# A Minibinder Against Bacterial Killer Protein

Let us begin with the surface our binder covers on the bacterial Killer protein. It is a largely helical patch, with hydrophobic side chains bordered by threonines, charged residues and exposed backbone. Every structure and outcome here is a computational prediction, and none has been checked by experiment.

Here is the target: MIKSFKHKGLRKFFETGSVSGIQPGHKQKLRIRLIALDTATCIEDMNTPGWRLHSLKGDRQGLWAIDVNRNWRIVFEFKDGNAYIVDYEDYH

And here is the starting minibinder, 80 residues long: MAGLSKRERRRLELRRLERRFVHRVEKGIELVRRLARERAANGDPEKAAKENAEDIESLAEFIGILYDMLVDKKAEILAQ

Predicted structure:
């Protein structure tokens, strides 16, 4: 279950459907990935073909990432069946 | 678990896998229904219909992803 967001626009999109704080063209991809994350009970539940689930390194160690597209990703902490500090960023 | 046969462990693993699938589908449906209710209360009917259709498409794709993963994981468990 998603317990907290770092990205306020993504939180508003998840909670209300408003696209004002996200890229509108990412709407469907973000919805699918957020449903998957909110329903996940273990990290392996996020290991979907094409999403390239991986852990981050260095000063971001302890975070996971999945792709939205070639340039954008969702970043989150996952612990005890819950997702925290869910973020949405351009990583190029 | 000492005392469980290989067959018994597989059976329990399959049940757990199926329960997780059902739970995730239920939660996905619940989210999309909540958004549709909020739009019905607060929105332009024409815009609400378009946004609801987009969320239904997303939910259908999510269920398809879960189904494919379920099929693959069941095959893996049965091959143990």
């Amino acid at each position: 279950m998603i317990k907290s967001f770092k990205h306020k626009g993504l939180r508003k999109f998840f909670e209300t459907g408003s696209v004002s704080g996200i890229q509108p063209g990412h709407k469907q991809k973000l919805r699918i990935r957020l449903i998957a994350l909110d329903t996940a009970t273990c990290i392996e539940d996020m290991n979907t073909p094409g999403w390239r689930l991986h852990s981050l390194k260095g000063d971001r160690q302890g975070l996971w990432a999945i792709d939205v597209n070639r340039n954008w990703r969702i970043v989150f902490e996952f612990k005890d069946g819950n997702a925290y500090i869910v973020d949405y960023e351009d990583y190029h | 678990m000492a005392g469980l046969s290989k067959r018994e462990r597989r059976r329990l693993e399959l049940r757990r896998l199926e329960r997780r699938f059902v739970h995730r589908v239920e939660k996905g449906i619940e989210l999309v229904r909540r958004l549709a209710r909020e739009r019905a209360a607060n929105g332009d009917p024409e815009k609400a219909a378009k946004e609801n259709a987009e969320d239904i498409e997303s939910l259908a794709e999510f269920i398809g992803i879960l189904y494919d993963m379920l099929v693959d994981k069941k095959a893996e468990i049965l091959a143990q």

The binder meets this surface with two helices. Each step makes one mutation in the working design, the best binder so far, and is judged against it.

## Around the target's Thr39 and Asp45

We start with M69E, in helix 2, and the predicted effect is neutral. Methionine only brushes the target near Thr48, while glutamate forms a hydrogen bond to that threonine. The bond may merely repay the cost of taking a carboxylate out of water. We keep methionine.

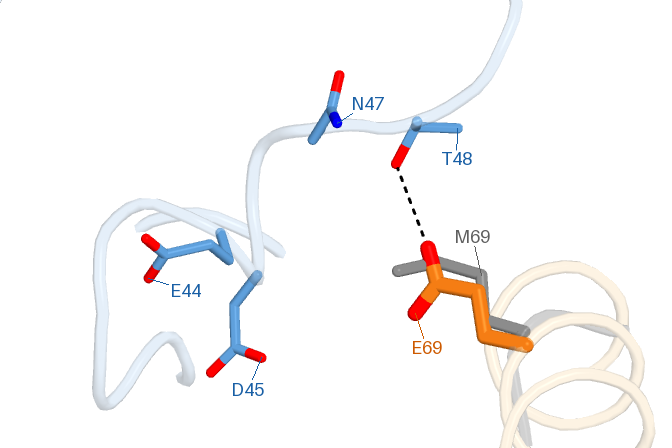
M69E, with the old side chain in gray, the new one in orange, and the target's Glu44, Asp45, Asn47 and Thr48 in blue. Here and below, any dashes link polar atoms that lie close in one sampled model; the text counts only contacts that most of the models share.

Next, on the same helix, comes F62D, which is far inferior by the score. Phenylalanine lies against the target's Ile35, Ala36 and Thr39; with aspartate, the binder cannot be placed reliably. A small, charged group is probably a poor cover for this largely nonpolar spot.

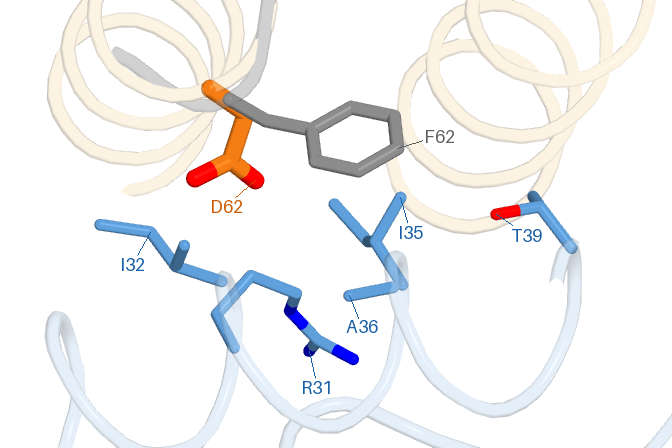
F62D, laid onto the earlier design's pose, near the target's Ile32, Ile35, Ala36 and Thr39.

In helix 1 we try R24Y, with a strongly negative predicted effect. Arginine hydrogen-bonds to the target's Thr39 and Ala36 backbone, and forms a salt bridge with its Asp45. The tyrosine variant has no dependable binding mode, presumably because a rigid, neutral ring cannot reproduce that network.

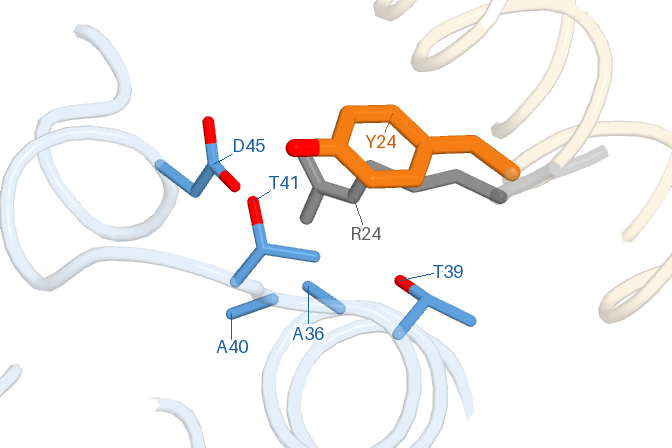
R24Y, placed on the earlier design's pose, beside the target's Ala36, Thr39 and Asp45.

## Along helix 1

Now take N42R: the predicted effect is positive. Asparagine has no lasting contact with the target, whereas arginine donates a hydrogen bond to the backbone of the target's Thr16. Extra reach seems to be the advantage, and Arg42 joins the working design.

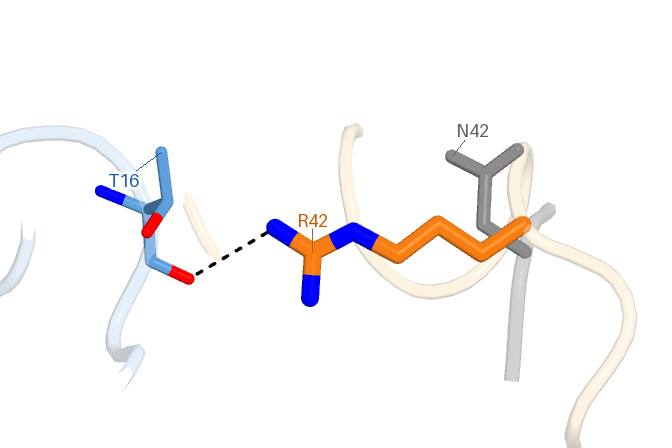
N42R and the target's Thr16.

The next step, R24E, is far inferior by the score. Glutamate rests against the target's Ile35, Ala36 and Thr39, but makes none of arginine's hydrogen bonds. The binder shifts, gaining some helix 2 packing while its Arg42 loses the backbone bond. Repulsion from the target's Asp45 may contribute.

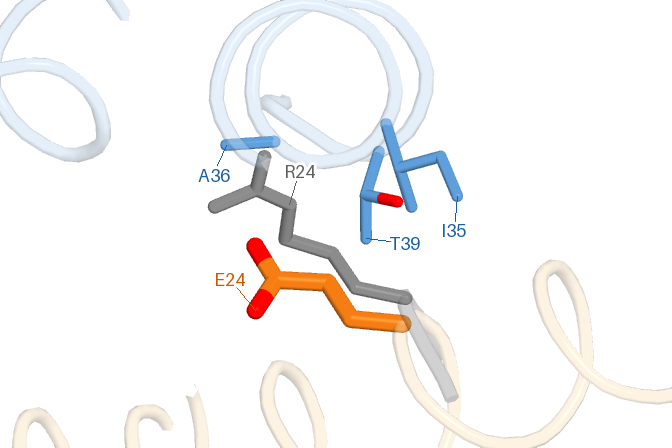
R24E, with the old binder laid onto the new pose, near the target's Ile35, Ala36 and Thr39.

What about R24K? Its predicted effect is negative. Lysine forms a salt bridge with the target's Asp45, but the working design's hydrogen bonds to target Thr39 and the Ala36 and Asp45 backbones disappear. Charge apparently does only part of the job, with arginine's branched set of donors doing the rest. Arg24 stays.

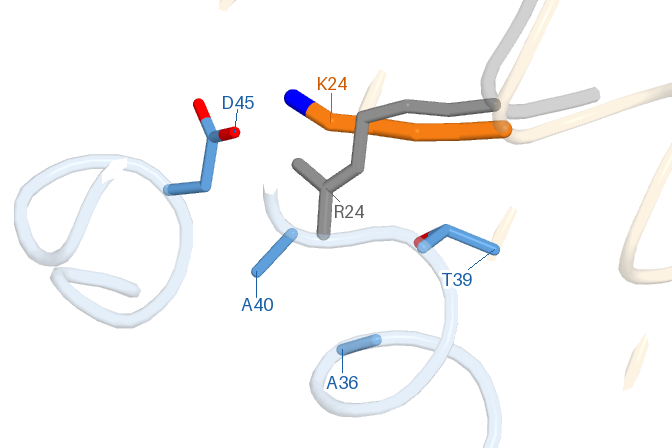
R24K among the target's Ala36, Thr39, Ala40 and Asp45.

With R34P, the design is about level by the score. Arginine's hydrogen bond to the backbone of the target's Glu15 goes, and proline finds no steady partner. Proline also tends to disrupt helices, so we might expect a penalty, and the contacts do not explain its absence. We retain arginine.

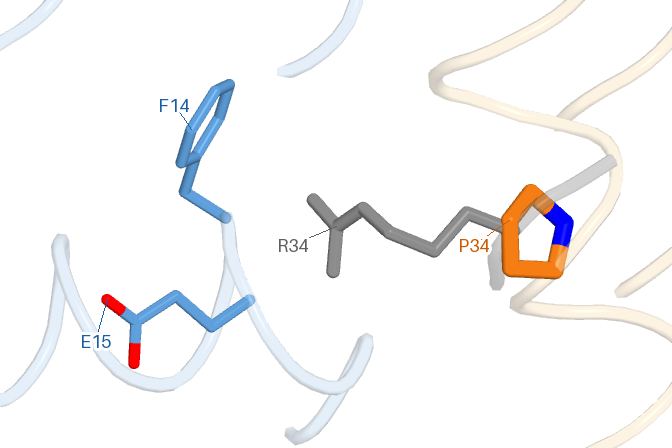
R34P beside the target's Phe14 and Glu15.

## Around the target's Arg31 and Ile35

In helix 2, E54A proves superior by the score. Glutamate has a salt bridge with the target's Lys27, while alanine just grazes its Arg31. Elsewhere, binder Leu31 gains packing against target Asp38, binder Arg42 moves its backbone bond from target Thr16 to Glu15, and binder Arg39 no longer sits close to the like charge of target Arg31. These adjustments may outweigh the lost bridge. We carry Ala54 forward.

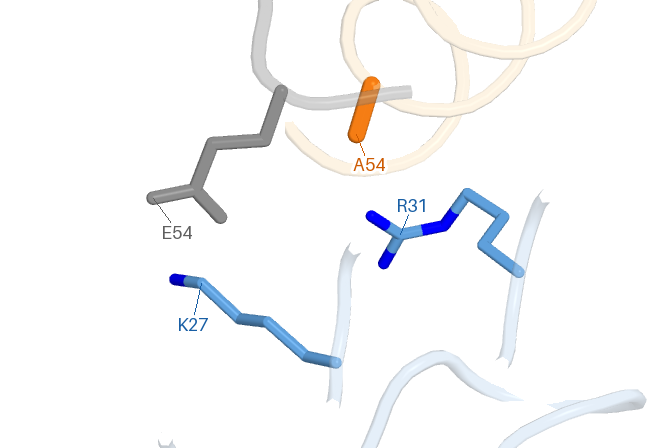
E54A with the target's Lys27 and Arg31.

Back in helix 1, G28A has a large negative predicted effect. Glycine lightly touches the target's Thr39, and alanine adds only a faint contact with its Ile35, while binder Arg39 again approaches target Arg31. The contacts hardly explain so large a loss; perhaps even a methyl group keeps the helix from seating closely.

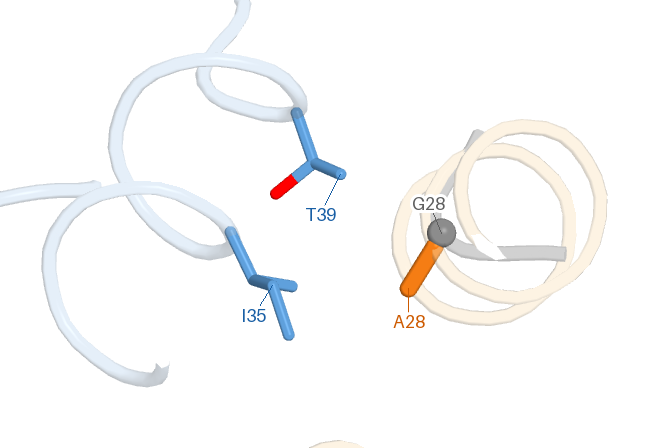
G28A near the target's Ile35 and Thr39.

Further along that helix, R39M comes out far inferior by the score. Arginine only skims the target's Phe14, Glu15 and Thr16, yet with methionine no convincing complex emerges. Such light contacts leave the result unexplained, though positive charge near the target's Glu15 could matter.

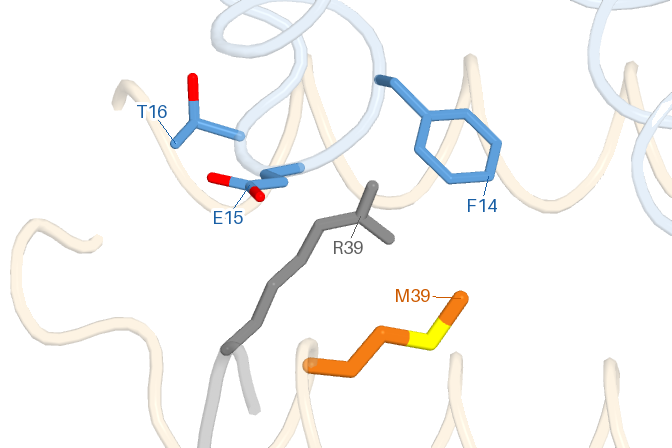
R39M, overlaid on the earlier design's pose, with the target's Phe14, Glu15 and Thr16.

For L31R, also in helix 1, the predicted effect is strongly negative. Leucine nestles among the target's Phe14, Ile35 and Asp38. Arginine still touches Phe14 and bonds to its backbone, but gives up the other packing. A new hydrogen bond seemingly cannot replace a good hydrophobic fit.

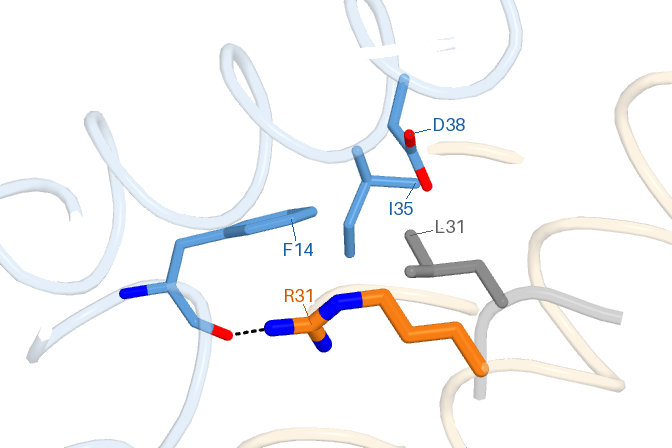
L31R among the target's Phe14, Ile35 and Asp38.

We return to helix 2 for A54Q, which is inferior by the score. Alanine's light touch on the target's Arg31 becomes an equally light one on its Lys27. Binder Arg42 loses its backbone bond, and binder Arg39 nears target Arg31. Since both glutamate and neutral glutamine trail alanine, small size may be what counts here.

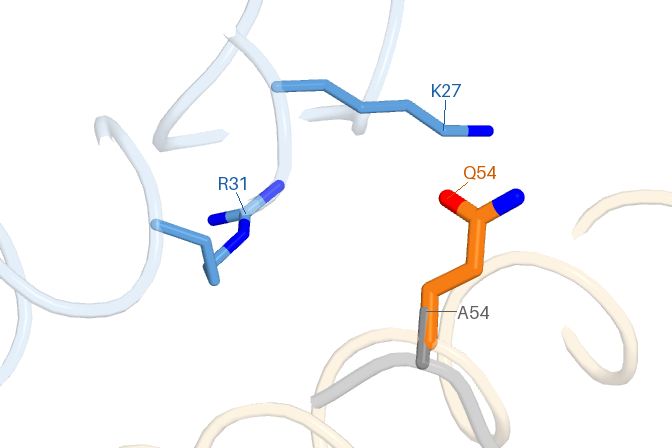
A54Q beside the target's Lys27 and Arg31.

Then comes G28H in helix 1, and the predicted effect is sharply negative. Where glycine makes almost no contact, histidine presses on the target's Ile35. The binder shifts, and its Leu31 comes away from target Phe14 and Asp38. Together with the alanine result, this suggests there is little room for a side chain.

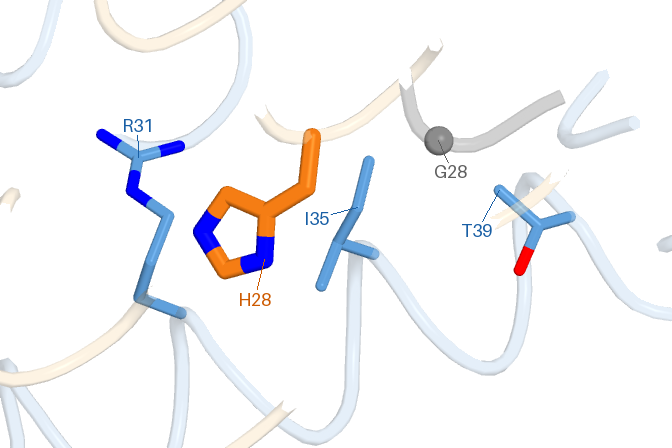
G28H with the target's Arg31, Ile35 and Thr39.

By the score, F62I in helix 2 is far inferior. The working design's phenylalanine covers the target's Ile35 and Ala36, while isoleucine meets Ile32 and Ile35, and some helix 1 contacts lapse. Recall the aspartate at this position: being nonpolar is apparently not enough to fix things, and the ring's breadth probably matters too.

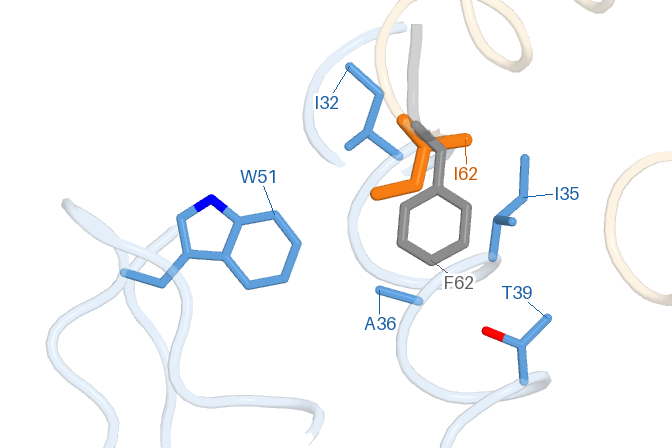
F62I near the target's Ile32, Ile35, Ala36, Thr39 and Trp51.

## The edges of the site

Early in helix 1, R20K has a negative predicted effect. Both side chains form a salt bridge with the target's Asp45, and lysine even adds packing there, so the local contacts give no clear reason. The cost may lie elsewhere, as binder Leu31 leaves target Asp38 and binder Arg42 loses its bond to target Glu15.

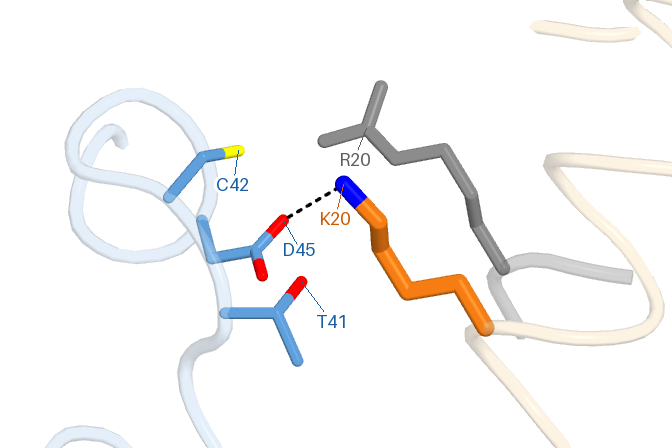
R20K beside the target's Thr41, Cys42 and Asp45.

In helix 2 we try E51A, which is superior by the score. Glutamate lies against the target's Gly17 and pairs with its Arg31, whereas alanine scarcely reaches Thr16 and Gly17. Binder Arg39 now hydrogen-bonds to the backbone of target Phe14 and Glu15, although binder Arg42 gives up its own bond there, and binder Ala54 settles against target Arg31. The smaller residue plausibly lets its neighbours fit more closely. We keep Ala51.

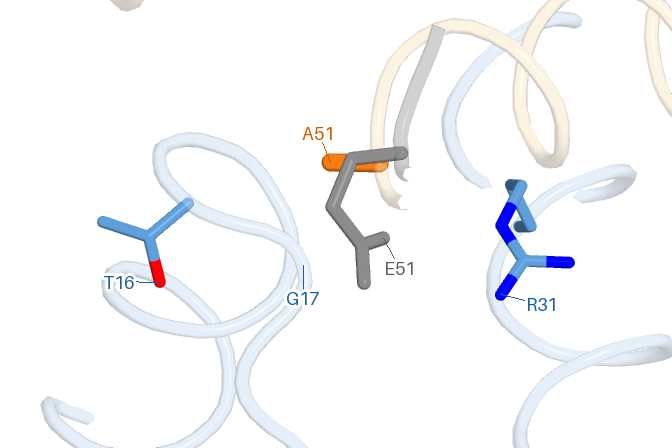
E51A with the target's Thr16, Gly17 and Arg31.

## The whole interface

The best design overall carries N42R/E51A/E54A. It is far superior to the start by the score, and its interface is predicted with confidence.

Its sequence is: MAGLSKRERRRLELRRLERRFVHRVEKGIELVRRLARERAARGDPEKAAKANAADIESLAEFIGILYDMLVDKKAEILAQ

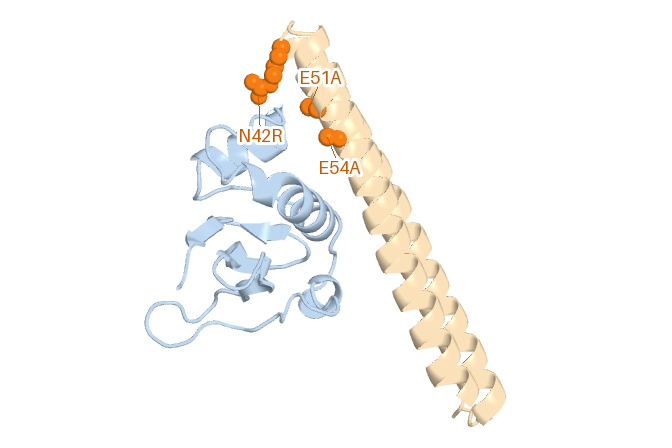
The final complex, with the target in pale blue, the binder in pale orange, and side chains that differ from the start as orange spheres.

So what does this target want from a binder? At the centre, the predictions favor hydrophobic cover for the target's Ile35 and its neighbours, supplied by the binder's Leu31 and aromatic Phe62, with glycine at binder position 28. Toward the target's Asp45, they favor arginine at binder positions 20 and 24, even over lysine. Near the target's Phe14 and Glu15, they favor the binder's Arg39, which bonds to backbone, and Arg42, which ends up in a salt bridge with Glu15.

At binder positions 51 and 54, the predictions prefer alanine, even at the price of a salt bridge. They advise against adding a side chain at 28, putting charge at 31 or 62, trading the ring at 62 for a smaller hydrophobe, or replacing the arginines at 24 and 39.